User: The target is a bacterial protein-tyrosine phosphatase.

Target sequence: MHRPNLLVICGKNKRRSRTAEYIFKNDHRFNIRSAGLSPQSNRKISEGDLNWADVTLVMENDHRSKIRKLYSHLDLPAIEVLDIPDEYEFMDEELIEILTAKINTLLEIHFNA

Starting nanobody: DVQLVESGGGLVQAGGSLRLSCAASGFTVGDYLMYWGRQAPGKGREWVSDIEPKSGNTYYASSVKGRFTISRDNAKNTLYLQMNNLKPEDTALYYCVKVSNPLGLPIEQVWGQGTQVTVSS

Predicted structure:
Amino acid sequence: MHRPNLLVICGKNKRRSRTAEYIFKNDHRFNIRSAGLSPQSNRKISEGDLNWADVTLVMENDHRSKIRKLYSHLDLPAIEVLDIPDEYEFMDEELIEILTAKINTLLEIHFNA
Amino acid sequence: DVQLVESGGGLVQAGGSLRLSCAASGFTVGDYLMYWGRQAPGKGREWVSDIEPKSGNTYYASSVKGRFTISRDNAKNTLYLQMNNLKPEDTALYYCVKVSNPLGLPIEQVWGQGTQVTVSS
Repeated sequence: MHRPNLLVICGKNKRRSRTAEYIFKNDHRFNIRSAGLSPQSNRKISEGDLNWADVTLVMENDHRSKIRKLYSHLDLPAIEVLDIPDEYEFMDEELIEILTAKINTLLEIHFNA
Repeated sequence: DVQLVESGGGLVQAGGSLRLSCAASGFTVGDYLMYWGRQAPGKGREWVSDIEPKSGNTYYASSVKGRFTISRDNAKNTLYLQMNNLKPEDTALYYCVKVSNPLGLPIEQVWGQGTQVTVSS
């Protein structure tokens, strides 16, 4: 059975995307990586990440637009927008709840019957 | 029982340095995600820095990167925050947090009581 590869993206890979990676890192249903779009990111997104991903999750609409523009030469994975504003600290409990609910819903839509 | 006890705070002049300690008991600090947070008067909680289990990879908020260093000493079971070139905006209650992500259970965070850092101009 194929284990889906999730790529989670925010601006700088500090708070939102790292929180998502950490809360799902032990989840055996899928693999997860996080990255950021900014040159100042802890881990900047690469073409290898996009080629690895079965689904890419971004936090805001402009993140999706930027990936599509910058990587228009690739066969991009599905890019889903979580609509999570840059208002939360790393491991914020409300952020954890929102990420858990939204990511589980998207996984069910993309990978379950 | 899991306990986290912070120390090392105090009053310091701008440009000065402090080293915070977080003495842990009931678990091994190197096995868990550990982080420092802070809360200034009238403000929400702010993540400052974290250190990943095992690998020891470290991460910093933009406001402190280059000035603060997180570290751990597994033999002493203690987490540290070295704070250099302190600024008045660093004034806050600083606390350490242990994060547990047990398989099949909700994420659990255990908080220390905090240690006050006050930076005068």

All structures and outcomes here are computed predictions, not measurements.

The first step is Y59E in CDR2, numbering each chain sequentially. What happens?

Model: Y59 rests against the target's R18 and N42. With glutamate there, the nanobody is expected to be a weaker binder, so the starting design remains the baseline. E59 forms a salt bridge with target K14 and a hydrogen bond to N42, but leaves R18. The binder's W47 also loses its contacts with target K14, R15 and E89, and these losses probably outweigh the new charge pair.

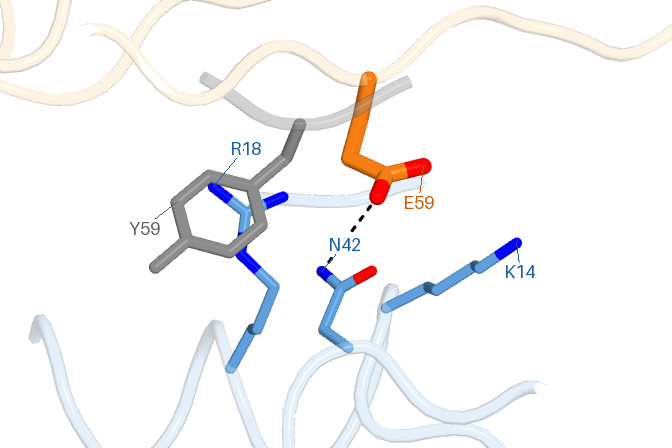
Y59E near target K14, R18 and N42, with the old side chain gray, the new one orange and target residues blue. Dashes in these pictures mark polar contacts in a single prediction; the text follows the consensus of the predictions, so the two can differ.

User: What about E52Y together with Y59T?

Model: E52, also in CDR2, forms a salt bridge with target R18, which Y59 touches too. The pair is expected to give a much weaker binder and is not kept. No reliable complex emerges. Disturbing both neighbors of R18 may be the cause, but neither change can be blamed alone.

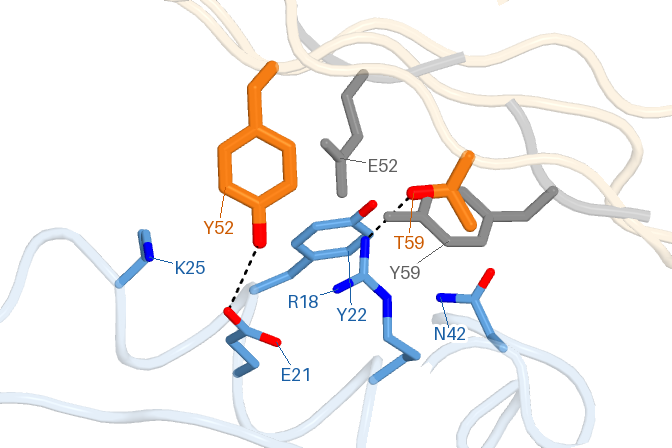
E52Y and Y59T with target R18, E21, Y22, K25 and N42.

User: How does L103Q in CDR3 fare?

Model: L103 lies against the target's H28. Predicted binding is about the same, and the baseline stays. Q103 hydrogen-bonds to H28, so a polar contact seems able to replace the nonpolar one at this loop.

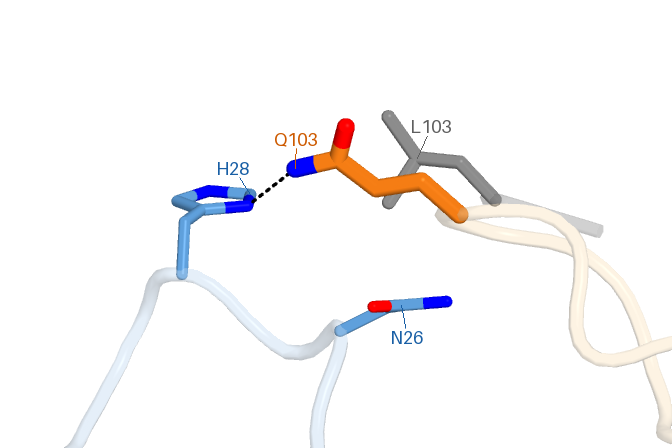
L103Q beside target N26 and H28.

User: And D50A in CDR2?

Model: D50 forms a salt bridge with target R18 and sits against F90. The alanine variant is expected to be a far weaker binder, so D50 stays. The variant cannot be placed on the target with confidence. Alanine has no polar group to offer R18, which is a plausible reason.

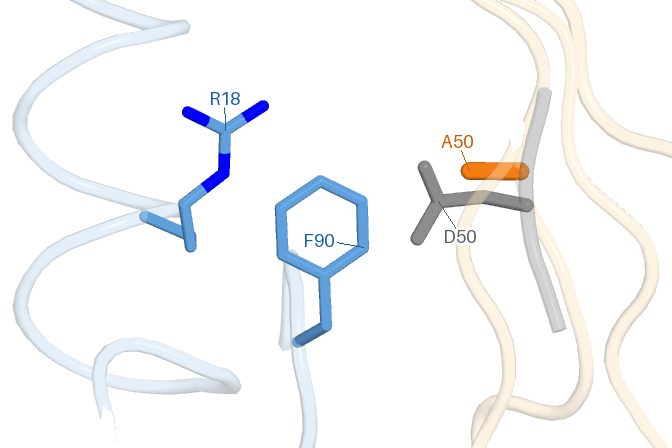
D50A with target R18 and F90.

User: Suppose the changes are D50N and Y59V.

Model: Both old residues meet target R18, with D50 also touching F90 and Y59 touching N42. This design is expected to be a stronger binder and becomes the baseline. N50 hydrogen-bonds to R18 and still touches F90, while V59 keeps the tyrosine's partners. The binder's Y60 gains a backbone hydrogen bond to target K14, and target Y22 trades its packing with binder V99 and N101 for contact with E52. The smaller valine may let the neighboring backbone approach K14, though this step cannot separate the two changes.

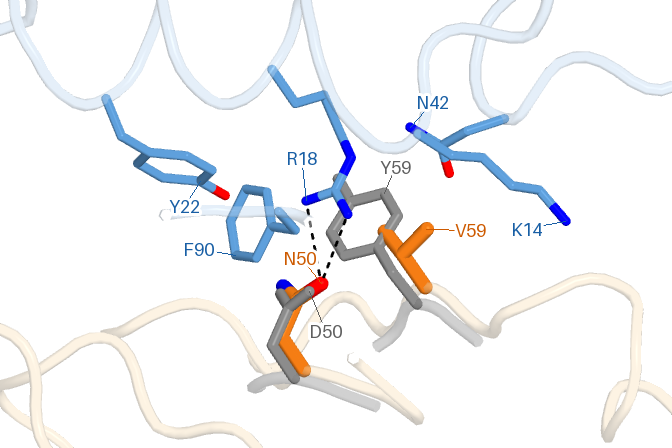
D50N and Y59V among target K14, R18, Y22, N42 and F90.

User: What does P53E do on that baseline?

Model: P53, in CDR2, only grazes the target's K25. With glutamate, the design is expected to be a stronger binder, and the change is carried forward. E53 forms a salt bridge with K25, the likely source of the gain, since proline offers nothing to that positive charge. Binder V99 and N101 also settle back against target Y22 as E52 leaves it.

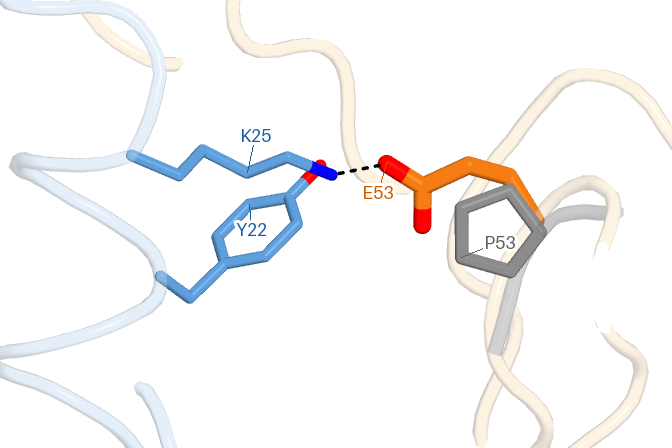
P53E near target Y22 and K25.

User: What comes of T58K?

Model: T58, in CDR2, has only a glancing contact with target N42. The variant is expected to bind about as well, leaving the baseline as it is. K58 also just brushes N42, so the position is probably too peripheral for the added charge to matter.

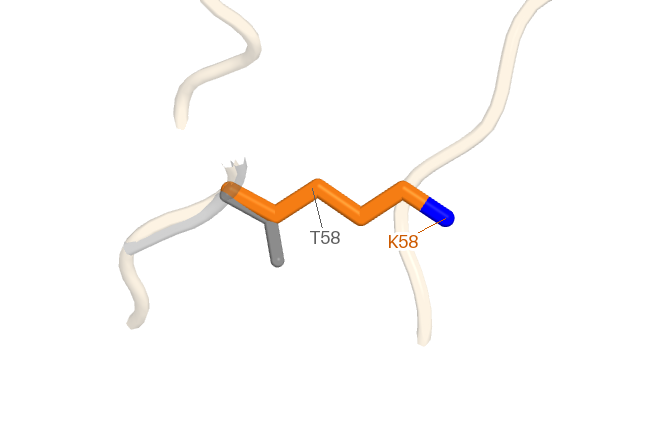
T58K, with no target residue close enough to be drawn.

User: How about L33I in CDR1 with Q109M in CDR3?

Model: L33 nestles against the target's Y22 and F90, and Q109 hydrogen-bonds to the backbone of target M91. A much weaker binder is expected, and both changes are dropped. There is no trustworthy pose to inspect. Isoleucine branches closer to the backbone and may fit the aromatic rings poorly, while methionine lacks glutamine's hydrogen-bonding amide. Either could be responsible.

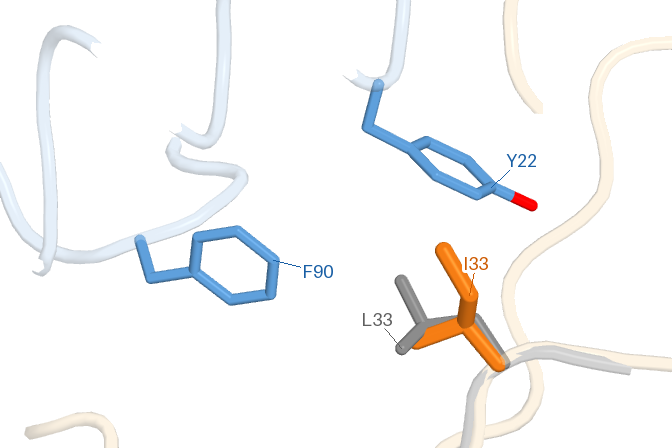
L33I laid onto the earlier design's pose, with target Y22 and F90.

User: What happens with V99L in CDR3?

Model: V99 contacts the target's Y22. Leucine is expected to make neither a stronger nor a weaker binder, so valine stays. L99 keeps Y22 and reaches target M91, but binder Y35 loses M91, N50 loses F90 and L103 loses N26. The gain and the losses may roughly cancel.

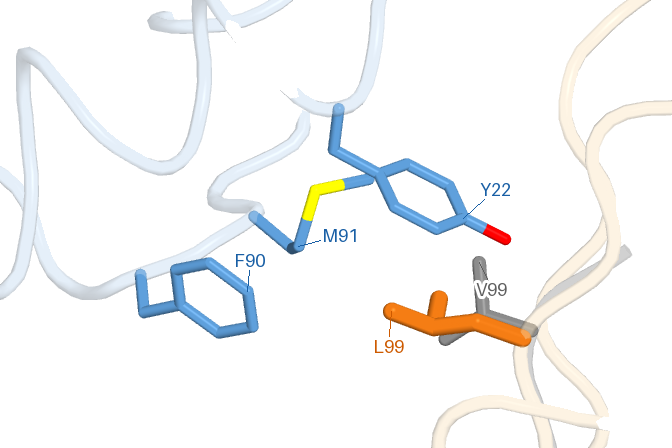
V99L with target Y22, F90 and M91.

User: And N50P combined with L103Y?

Model: N50 hydrogen-bonds to target R18 and touches F90, while L103 lies along target N26 and H28. The combination is expected to be a far weaker binder and is set aside. P50 keeps F90 but loses the bond to R18, and Y103 sits against target D27 and H28. Binder Y35 and W47 add contacts with target F90 and E89, respectively. Losing a polar partner for R18 would fit the D50A result, although the tyrosine may contribute.

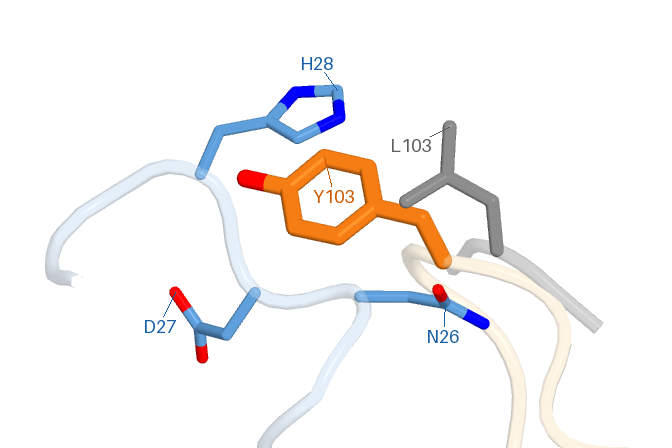
L103Y beside target N26, D27 and H28.

User: What if E53P and V59Y restore those starting residues?

Model: E53 pairs with the target's K25, and V59 touches its R18 and N42. Reverting both is expected to yield a much weaker binder, so the baseline holds. P53 barely reaches target Y22 and K25, while Y59 keeps valine's partners. The hydrogen bonds from binder N50 to R18 and Y60 to K14 disappear, though E52 gains a salt bridge with R18. Losing those bonds along with the K25 pairing probably accounts for the drop.

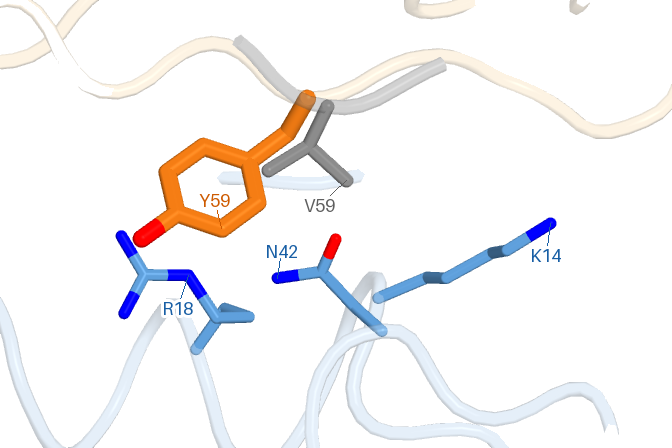
V59Y with target K14, R18 and N42.

User: How do S100G and N101F in CDR3 turn out?

Model: S100 skims target Y22. N101 lies against Y22, hydrogen-bonds to its backbone, and uses its own backbone to bond with target N26. The result is expected to be a weaker binder and is not adopted. G100 has no steady contact, and F101 rests on Y22 and K25 without those hydrogen bonds. Packing may be a poor substitute for them, and glycine could also loosen the loop.

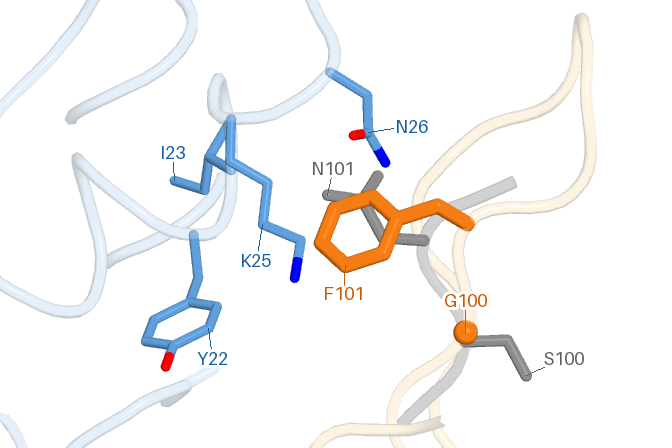
S100G and N101F near target Y22, I23, K25 and N26.

User: What about N50W with Q109Y?

Model: N50 engages target R18 and F90, and Q109 bonds to the backbone of target M91. With both replaced, the nanobody is expected to be a much weaker binder, and the baseline is unchanged. Its position on the target is uncertain. Large rings may crowd sites where smaller amides make hydrogen bonds, but their separate effects are unknown.

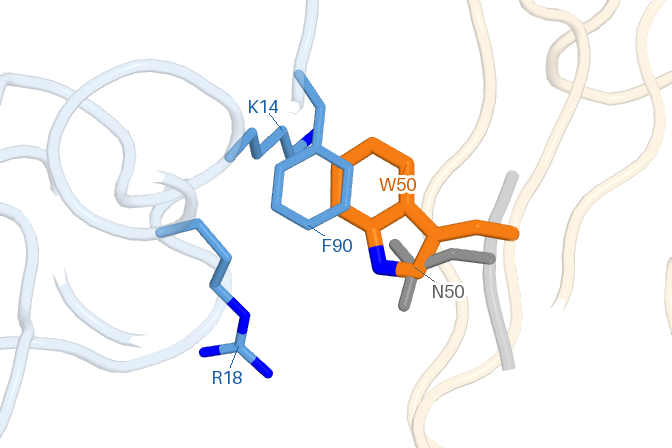
N50W with target K14, R18 and F90.

User: And E53I plus N101Q?

Model: E53 makes the salt bridge to target K25, while N101 bonds with target Y22 and N26. This step is expected to produce a far weaker binder, so neither change stays. I53 merely brushes Y22, and Q101 bonds to the backbone of target I23 instead of its old partners. Binder E52 picks up target R18 and Y22, apparently without compensating. The missing charge and the longer amide could both matter.

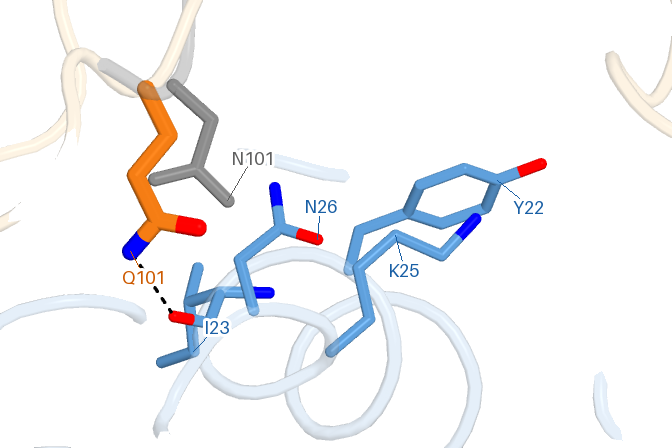
N101Q among target Y22, I23, K25 and N26.

User: What follows from T58Y and V99W?

Model: T58 hardly touches target N42, and V99 sits against target Y22. The variant is expected to be a much weaker binder and is dropped. Y58 makes no steady contact, whereas W99 spans target Y22, M91 and I96, and binder N101 stops packing against Y22. The contacts do not readily explain so large a drop.

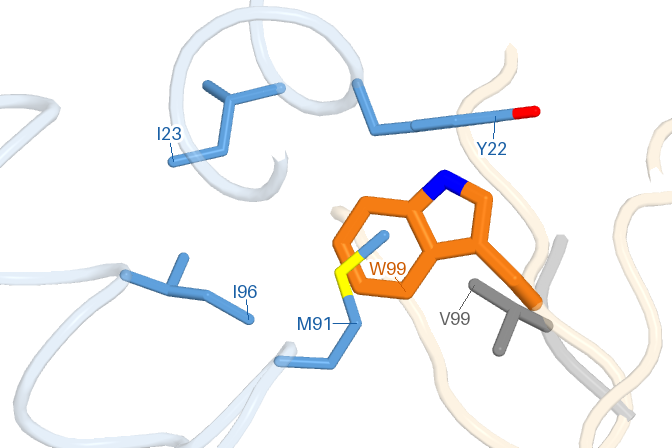
V99W with target Y22, I23, M91 and I96.

User: How does L33Y fare?

Model: L33 lies against the target's Y22 and F90. Tyrosine here is expected to make a far weaker binder, so leucine remains. No dependable complex is predicted. The space by these aromatic residues may demand leucine's shape, which would also fit the step containing L33I.

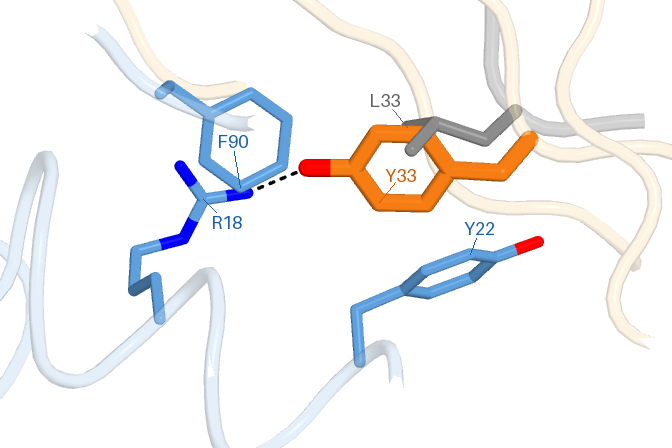
L33Y near target R18, Y22 and F90.

User: What does V99M do?

Model: V99 touches target Y22. A much weaker binder is expected with methionine, and the baseline keeps valine. The variant has no convincing placement, so contacts offer no explanation. Since leucine is tolerated, the trouble may be methionine's longer, unbranched shape.

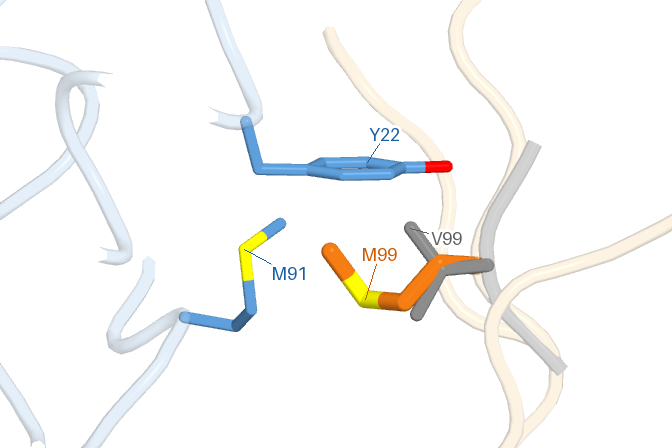
V99M laid onto the earlier design's pose, with target Y22 and M91.

User: And I107L in CDR3?

Model: I107 sits against the target's I23 and M91. The design is expected to be a comparable binder, and isoleucine stays. L107 keeps both partners and adds Y22, while binder V99 reaches M91. This nonpolar patch seems to accept either isomer.

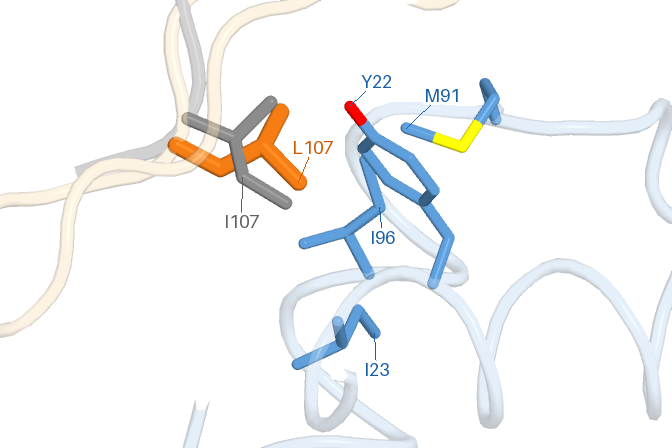
I107L with target Y22, I23, M91 and I96.

User: What about V59Y by itself?

Model: V59 contacts target R18 and N42. With tyrosine restored, the design is expected to be a much weaker binder, so valine is retained. Y59 touches the same residues, but the backbone hydrogen bond from binder Y60 to target K14 is lost. This isolates position 59 and supports the idea that valine helps by leaving room for that bond.

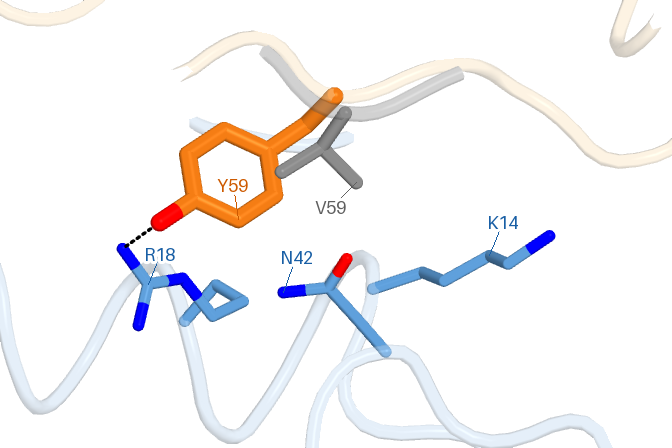
V59Y beside target K14, R18 and N42.

User: Which design is best overall, and what does this target want from a binder?

Model: The best carries D50N, P53E and Y59V, and it is expected to be a stronger binder than the start, with a confidently modelled interface.

Final sequence: DVQLVESGGGLVQAGGSLRLSCAASGFTVGDYLMYWGRQAPGKGREWVSNIEEKSGNTVYASSVKGRFTISRDNAKNTLYLQMNNLKPEDTALYYCVKVSNPLGLPIEQVWGQGTQVTVSS

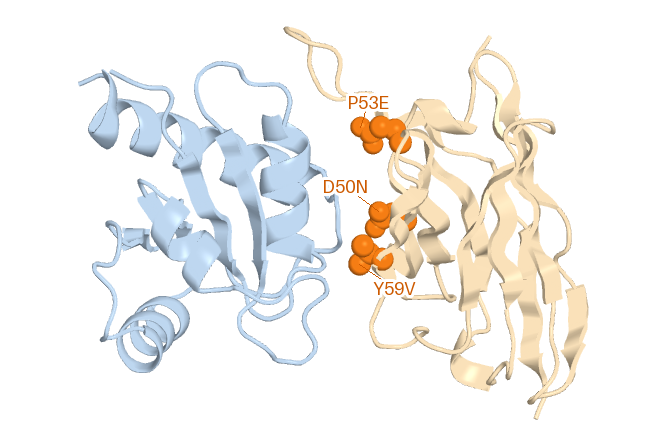
The whole final complex, with the target pale blue, the binder pale orange and side chains that differ from the start as orange spheres.

In CDR2, the predictions favor glutamate at 53 to pair with target K25, and a compact, nonpolar valine at 59 beside target R18 and N42. At 50 they favor a small polar partner for R18. Asparagine serves, though its advantage over aspartate is never isolated.

Against the target's Y22, I23, F90 and M91, they favor branched aliphatic side chains: leucine at 33, valine or leucine at 99, and isoleucine or leucine at 107. Binder Y35 and W47 add packing, while Y60 and S62 hydrogen-bond to target K14. The amides of binder N101 and Q109 bond to the target's backbone and look worth keeping, although that evidence comes only from paired changes. Lysine at 58 and glutamine at 103 are tolerated.

The predictions disfavor alanine at 50, tyrosine at 33, methionine at 99, and tyrosine or glutamate at 59. Paired changes also cast doubt on proline at 50 and tryptophan at 50 or 99. Overall, they favor modestly sized side chains that preserve the polar links to target K14, R18 and K25 over bulkier ones that simply touch more of the surface.